# Minibinder edits against dodecin

The target was dodecin from Nitrososphaeria.

Target sequence: MVYKYIEIVGTSPTGINEAVNNAFKEASKTVKNIQWGEMGRVTFRLDENQQVEYQVEVRIGFKIERAD

Starting binder: SIPKKALQVMKDMIAEVKNDPNYSYEQKKALYKSIGSNNLAPMFGLDSIDEVTSAIIRETFSDYSEKELKEIEKDAAETIAELKAKQ

Folding the sequences together gives this model.
Amino acid sequence: MVYKYIEIVGTSPTGINEAVNNAFKEASKTVKNIQWGEMGRVTFRLDENQQVEYQVEVRIGFKIERAD
Amino acid sequence: SIPKKALQVMKDMIAEVKNDPNYSYEQKKALYKSIGSNNLAPMFGLDSIDEVTSAIIRETFSDYSEKELKEIEKDAAETIAELKAKQ
């Protein structure tokens, strides 16, 4: 059994959960059989208007399908 | 000011995690450490970070027992100690 990881930083102006969902949505465009995610660093930044960008590092694990 | 906004953003992140039933106890602890360690030191300086972190933890986990609160505080303190050693 072989797994791969990709790391994606999800972002959102709204919250952590949306940032994570955005990471999974983007990952779903390029990988199949997503099995789990690991949340890593959670940060934010403020722009000059004090608007928030939430930032979540996500490691997304998935299985590699076998060819028959 | 920026310190007040930054503290409110951290409280909002912690509340979001607290209110999500899909996070396990260990996941919540890990996220609170990450939120604290990655954000508190730049905003408040290391000398005051322990008190601010404890206050945030106790506000967020007001429903938890004193034993559970102490465990969460202990894990956060380990992260803060690592940050202090790197400074």
């Amino acid at each position: 059994m072989v797994y791969k990881y990709i790391e994606i930083v999800g972002t959102s102006p709204t919250g952590i959960n949306e940032a994570v969902n955005n990471a999974f949505k983007e990952a779903s465009k390029t990988v199949k059989n997503i099995q789990w995610g690991e949340m890593g660093r959670v940060t934010f930044r403020l722009d000059e208007n004090q608007q928030v960008e939430y930032q979540v590092e996500v490691r997304i694990g998935f299985k590699i399908e076998r060819a028959d | 000011s920026i310190p007040k906004k930054a503290l409110q953003v951290m409280k909002d992140m912690i509340a979001e995690v607290k209110n999500d039933p899909n996070y396990s106890y260990e996941q919540k602890k890990a996220l609170y450490k990450s939120i604290g360690s990655n954000n508190l030191a730049p905003m408040f300086g290391l000398d005051s970070i322990d008190e601010v972190t404890s206050a945030i933890i106790r506000e967020t986990f007001s429903d938890y027992s004193e034993k559970e609160l102490k465990e969460i505080e202990k894990d956060a303190a380990e992260t803060i100690a690592e940050l202090k050693a790197k400074q």

All structures and changes in binding described here were computed, and none was measured.

## Asn39Glu

Binder Asn39, in helix 2, became a negatively charged glutamate. It had no known partners, since the starting design could not be placed reliably on the target. The edit was predicted to weaken binding. The mutant's placement was also uncertain, so contacts offered no explanation.

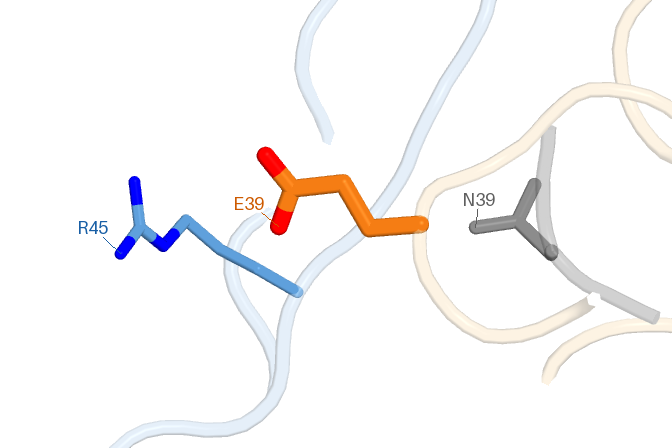
Asn39Glu near target Arg45, with the old side chain in gray, the new one in orange and the target in blue. These views use one predicted model apiece and draw its polar contacts as dashes; a bond that most other predictions lack is treated as absent in the text.

## Ala6Val + Val9Trp + Met13Gln

In helix 1 of the starting binder, two small hydrophobic residues were enlarged and a methionine became polar. None had established contacts. This mutant came out behind in the prediction. It had no dependable binding mode either, and the responsible edit could not be identified.

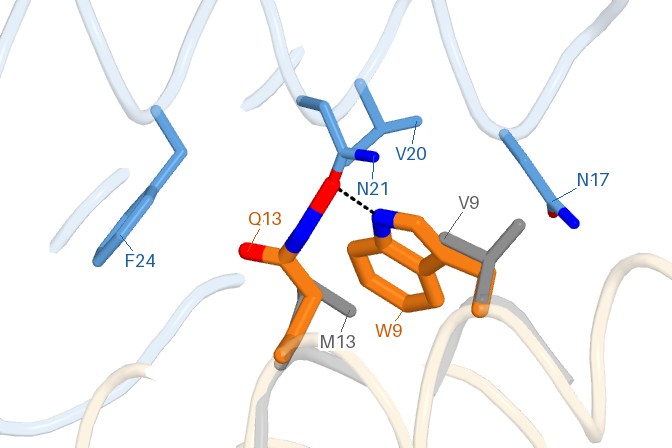
Val9Trp and Met13Gln, with target Asn17, Val20, Asn21 and Phe24.

## Pro3Val + Ala6Ser + Ser34Asn

Two edits fell early in helix 1 and one in helix 2, again at positions without known partners. The calculation strongly favored this mutant, and it became the parent, the design on which further edits were made and against which they were compared.

The binder now had a defined site. Its Asn34 hydrogen-bonded to the backbone of target Gly40 and Val42 and lay against Arg41 and Val42. Binder Ser6 touched target Phe44, while Val3 had no consistent partner. An amide can both donate and accept hydrogen bonds, which suits exposed strand backbone. Asn34 was thus a plausible anchor, although the three edits were not separated.

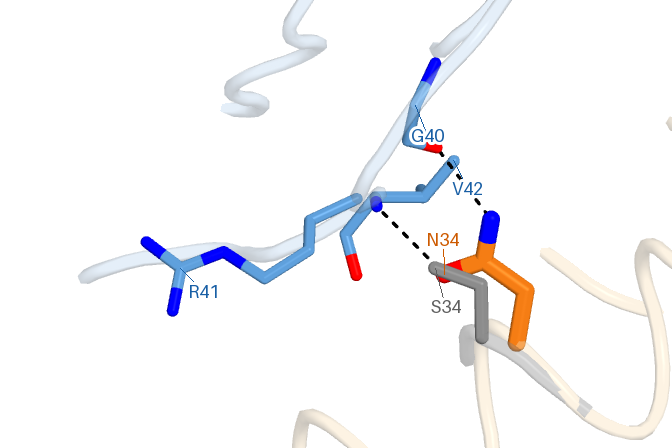
Ser34Asn beside target Gly40, Arg41 and Val42.

## Val52Ile

Binder Val52, a loop residue with no lasting target contact, gained one carbon. Predicted binding was essentially unchanged, and the parent was kept. Isoleucine found no partner either, as might be expected of a conservative edit outside the interface.

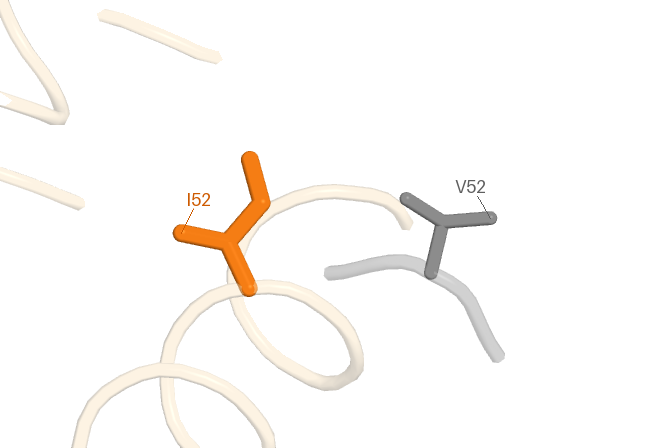
Val52Ile, with no target residue near enough to be drawn.

## Ile2Arg

Binder Ile2, at the start of helix 1, only grazed target Leu46 and Gln50. Replacing it with arginine left the prediction about level, and the edit was not kept. Arg2 rested against target Leu46 and hydrogen-bonded to the backbone of Leu46 and Asp47, while binder Lys5 reached target Gln50. The cost of ordering and desolvating a flexible side chain may have offset these gains.

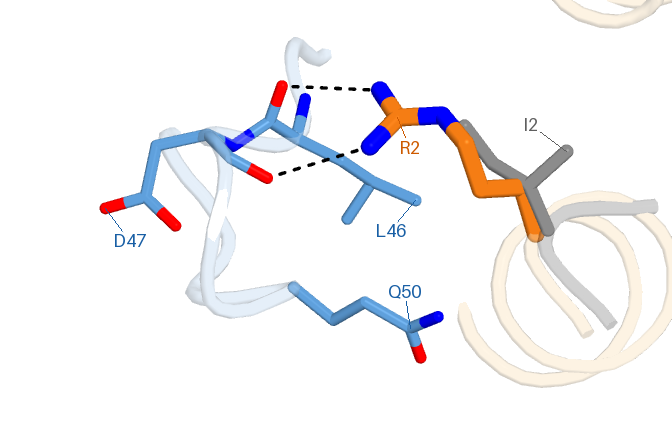
Ile2Arg with target Leu46, Asp47 and Gln50.

## Asn34Glu

Glutamate replaced the helix 2 asparagine that bonded to the backbone of target Gly40 and Val42. The predicted effect was strongly negative, and the binder could no longer be placed reliably. Glutamate is longer and, when charged, cannot donate a hydrogen bond, so it probably could not reproduce the amide's pairing with the strand.

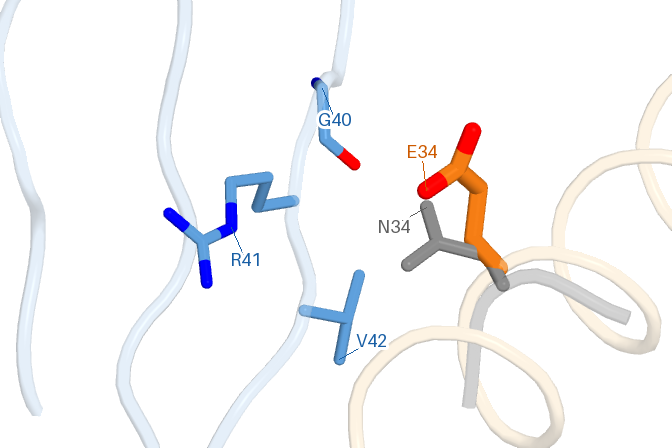
Asn34Glu with target Gly40, Arg41 and Val42.

## Ile56Thr

Binder Ile56, in helix 3, made no persistent contact with the target and was changed to the smaller, polar threonine. The edit was predicted to strengthen binding and was carried forward.

Thr56 also stayed off the target. Elsewhere, binder Met13 gained a contact with target Val42, binder Ile35 lost one, and binder Asn39 lost a hydrogen bond to the backbone of target Phe44. The helices may have settled differently, but these shifts did not clearly explain the gain.

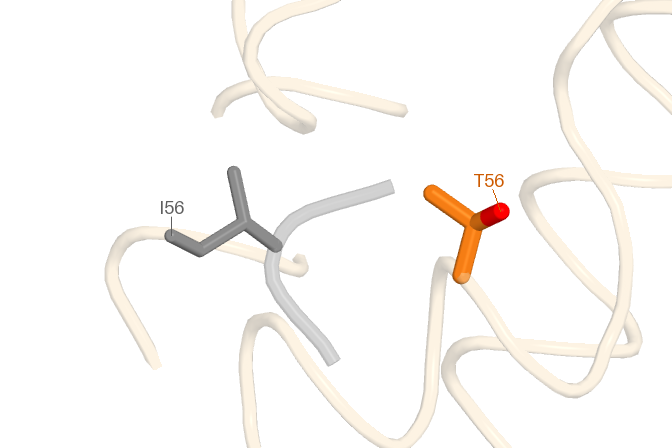
Ile56Thr, with no target residue close enough to show.

## Asn38Glu

Binder Asn38, in helix 2, touched and hydrogen-bonded to target Arg41 before it was changed to glutamate. The calculation heavily disfavored the mutant, which had no well-defined position on the target. A nearby positive charge was evidently not enough, perhaps because an acid here also lay close to the strand's backbone carbonyls.

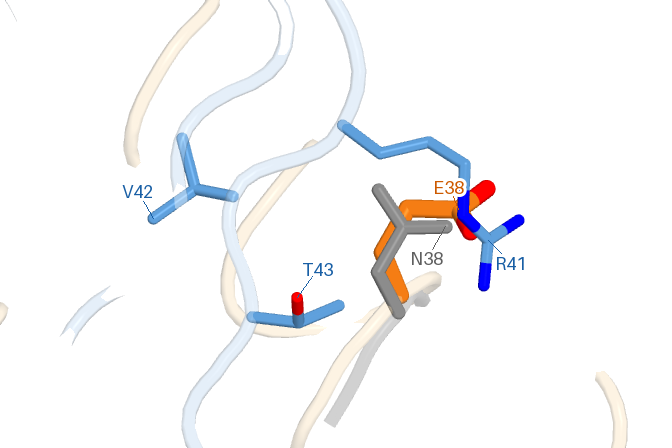
Asn38Glu with target Arg41, Val42 and Thr43.

## Ile2Arg + Ser6Ala

In helix 1, Ile2 lay against target Leu46 and Ser6 against target Phe44. They became arginine and the original alanine. The pair came out ahead in the prediction and entered the parent.

Arg2 kept the Leu46 contact and added hydrogen bonds to the backbone of target Leu46 and Asp47. Ala6 stayed on Phe44, and binder Asn38 lost its hydrogen bond to target Arg41. Alanine probably suited the aromatic ring better than a hydroxyl did. Ile2Arg alone had been neutral, but on an earlier parent, so the credit could not be assigned to either edit.

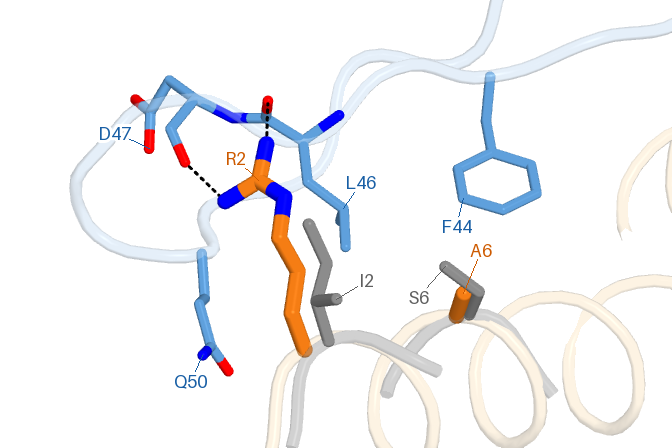
Ile2Arg and Ser6Ala with target Phe44, Leu46, Asp47 and Gln50.

## Tyr23Trp

Binder Tyr23, a loop residue hydrogen-bonded to target Asn17, became tryptophan. Binding was predicted to weaken. Trp23 leaned on target Met39 instead, binder Met13 lost target Thr43, and binder Asn38 regained its bond to target Arg41. The larger ring apparently did not make up for the tyrosine's polar link.

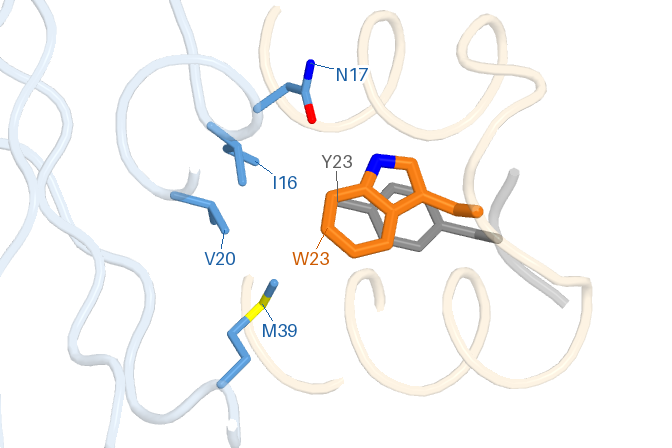
Tyr23Trp among target Ile16, Asn17, Val20 and Met39.

## Arg2Ile + Ala6Ser + Tyr23Leu

This mutant reverted two helix 1 residues, Arg2 at target Leu46 and Asp47 and Ala6 at target Phe44. It also put leucine in place of the loop tyrosine bonded to target Asn17. The predicted effect was negative.

Ile2 touched target Leu46 and Gln50 without backbone bonds, Ser6 remained on Phe44, and Leu23 had no regular partner. The lost hydrogen bonds were a likely cause, though the individual contributions were unknown.

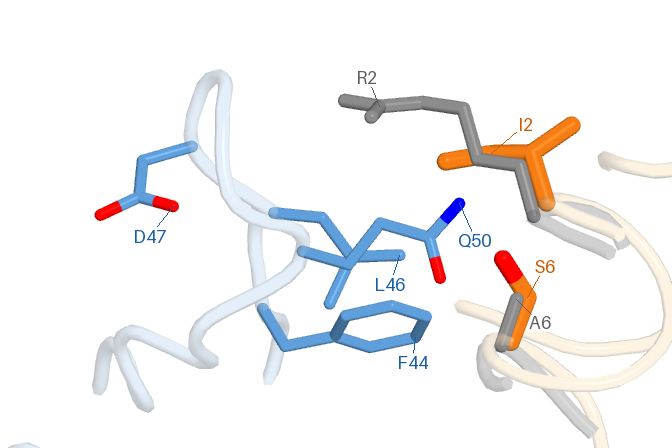
Arg2Ile and Ala6Ser with target Phe44, Leu46, Asp47 and Gln50.

## Asn34Glu on the updated parent

Binder Asn34 still bonded to the backbone of target Gly40 and Val42 when glutamate was tried again. The mutant fell behind in the prediction. This time it stayed in place, with Glu34 touching both residues but hydrogen-bonding to neither. Binder Glu16 also lost a bond to target Asn17. Filling the space at position 34 seemed insufficient without the backbone pairing.

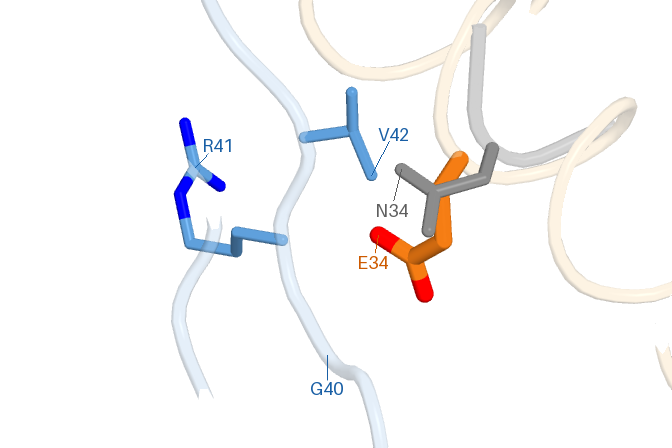
Asn34Glu alongside target Gly40, Arg41 and Val42.

## Tyr23Lys + Asn39Trp

Lysine replaced the loop tyrosine bonded to target Asn17. Tryptophan replaced Asn39 of helix 2, which bonded to the backbone of target Val42 and touched Phe44. Together they were predicted to weaken binding greatly, and no reliable complex emerged. Removing two polar links and crowding the strand with an indole could each have contributed.

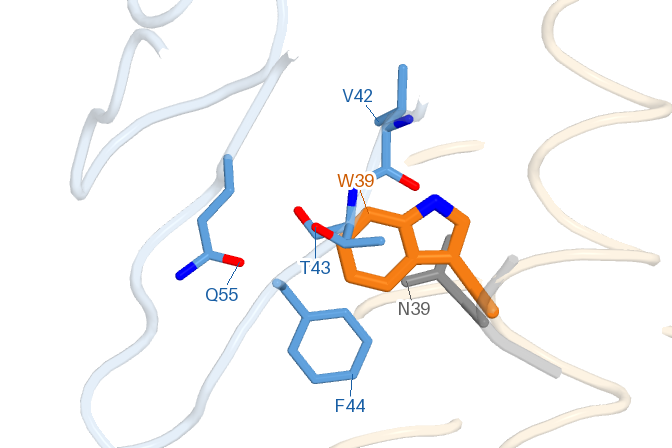
Asn39Trp with target Val42, Thr43, Phe44 and Gln55.

## Arg2Trp + Tyr23Leu + Leu31Phe

These edits spanned helix 1, the loop and helix 2. In the parent, Arg2 bonded to the backbone of target Leu46 and Asp47, Tyr23 bonded to target Asn17, and Leu31 touched target Met39. The mutant came out far behind in the prediction.

Phe31 reached target Ile16, Met39 and Val42, but Trp2 only brushed Leu46 and Gln50, and Leu23 made no sustained contact. The wider hydrophobic contact apparently could not compensate for hydrogen bonds lost at two sites.

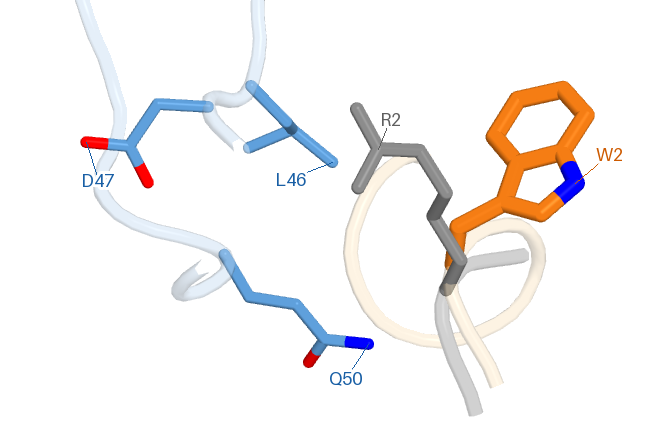
Arg2Trp with target Leu46, Asp47 and Gln50.

## Arg2Ile + Asn34Ser + Ser37Glu

Two binder residues that bonded to target backbone were replaced, Arg2 at Leu46 and Asp47 and Asn34 at Gly40 and Val42. Ser37 in helix 2, which had no stable partner, became glutamate. The calculation disfavored the combination.

Ser34 kept the bond to Val42 but not to Gly40, Ile2 made only packing contacts, and Glu37 stayed free. Binder Glu16 also lost its side-chain bonds to target Asn17 and bonded through its own backbone instead. Serine seemed only a partial substitute for asparagine, though its effect was not isolated.

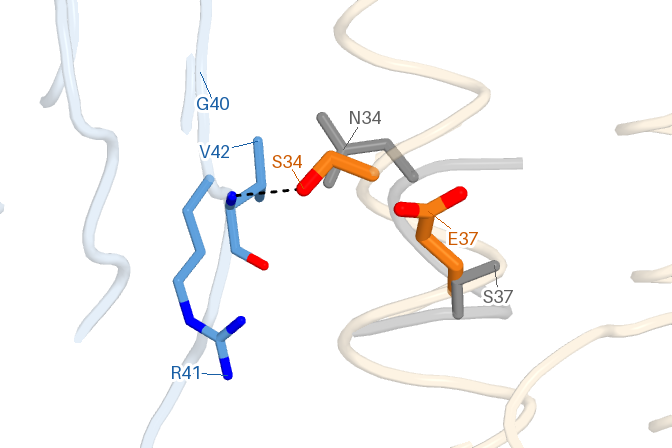
Asn34Ser and Ser37Glu with target Gly40, Arg41 and Val42.

## Asn34Gly + Asn39Met

Both helix 2 asparagines that bonded to the backbone of target Val42 were exchanged, one for glycine and one for methionine. The predicted effect was large and negative, and the binder's position became uncertain. Neither new residue offered an amide side chain to the strand, and glycine may also have loosened the helix.

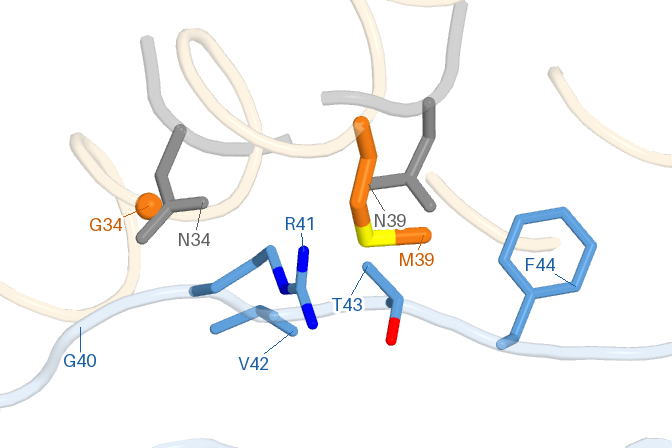
Asn34Gly and Asn39Met along target Gly40 to Phe44.

## Ala6Trp + Asp20Thr + Tyr23Ser

Binder Ala6, against target Phe44, was enlarged, and the loop residues Asp20 and Tyr23, both bonded to target Asn17, became small hydroxyl residues. Weaker binding was predicted. Trp6 touched target Phe44 and Leu46, and Thr20 kept a bond to Asn17, but Ser23 lost contact. Serine was probably too short to stand in for tyrosine, although the other edits may have had costs too.

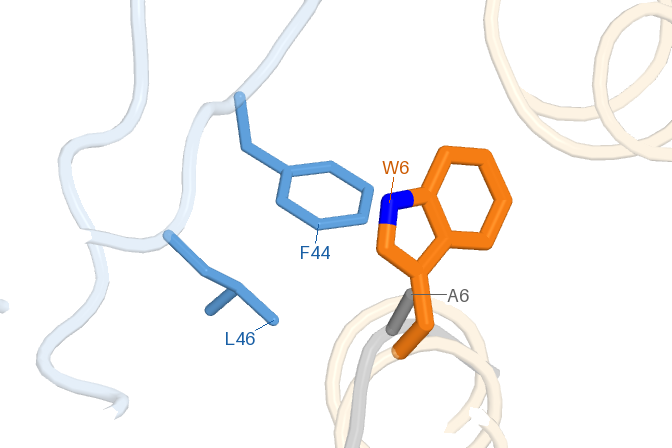
Ala6Trp with target Phe44 and Leu46.

## Asn38Asp

Binder Asn38, resting against target Arg41, became an acid of nearly the same shape. The edit was disfavored by the calculation, even though Asp38 formed a salt bridge with Arg41 and a hydrogen bond to the backbone of target Val42.

Meanwhile binder Asn34 lost contact with target Arg41, binder Met13 lost target Thr43, and binder Glu16 lost a bond to target Asn17. These disturbances, along with the cost of desolvating a charge, may have outweighed the ion pair.

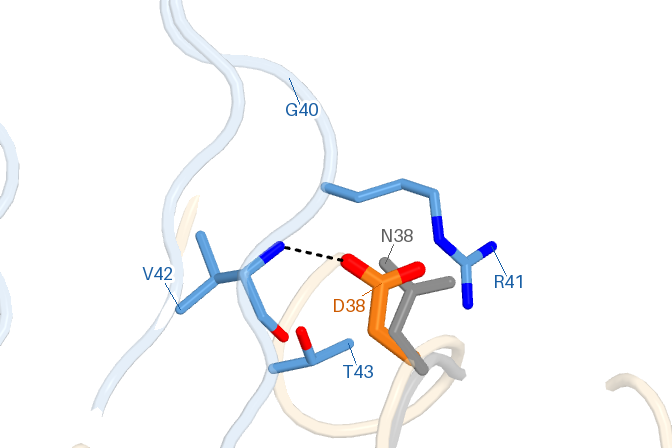
Asn38Asp with target Gly40, Arg41, Val42 and Thr43.

## Glu16Phe + Leu31Val

Binder Glu16, in helix 1, lay against target Gly15 and Ile16 and hydrogen-bonded to the backbone of Ile16 and Asn17 and to the Asn17 side chain. It became phenylalanine, while binder Leu31, on target Met39, was shortened to valine. The pair was predicted to weaken binding sharply.

Phe16 touched target Thr14, Gly15 and Tyr54 without hydrogen bonds, and Val31 scarcely reached Met39. A carboxylate suits the free backbone NH groups at the start of a helix, so losing that cap was a likely cost, possibly compounded by looser packing at position 31.

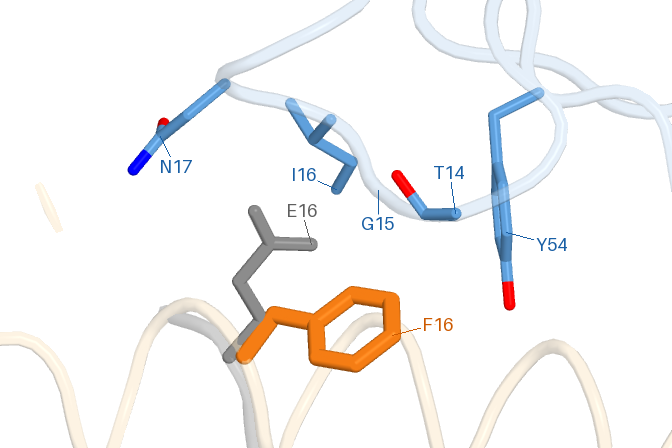
Glu16Phe with target Thr14, Gly15, Ile16, Asn17 and Tyr54.

## The final design and what the target favored

The best design in the prediction was the parent formed by Ile2Arg + Ser6Ala. It differed from the start by Ile2Arg + Pro3Val + Ser34Asn + Ile56Thr, had a confidently modelled interface, and was predicted to bind far more strongly.

Final binder: SRVKKALQVMKDMIAEVKNDPNYSYEQKKALYKNIGSNNLAPMFGLDSIDEVTSATIRETFSDYSEKELKEIEKDAAETIAELKAKQ

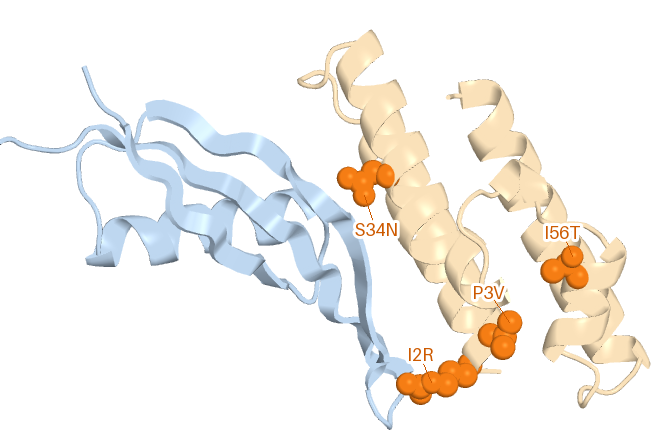
The final complex, with the target in pale blue, the binder in pale orange and side chains that differ from the start as orange spheres.

The predictions favored neutral amides on helix 2, facing the target strand from Gly40 to Phe44. Binder Asn34 and Asn39 bonded to its backbone, and Asn38 lay against target Arg41. Single edits supported positions 34 and 38, whereas Asn39 was changed only alongside other residues once the site was defined.

Hydrophobic side chains covered the neighboring surface. Binder Ala6, Val9, Met10 and Met13 gathered around target Phe44, with Met13 extending to Ile16, Val42 and Tyr54, and binder Leu31 met target Met39. This preference rested mainly on the modelled contacts.

Polar groups held the edges. Binder Glu16 capped the target helix at Ile16 and Asn17, binder Asp20 and Tyr23 also bonded to Asn17, and binder Arg2 reached the backbone of target Leu46 and Asp47.

The calculations argued against acids at binder positions 34 and 38, despite the nearby arginine, and against trading hydrogen-bonding residues for bulky hydrophobic ones. They favored preserving the bonds to the target's backbone and to Asn17 over adding contacts at their expense.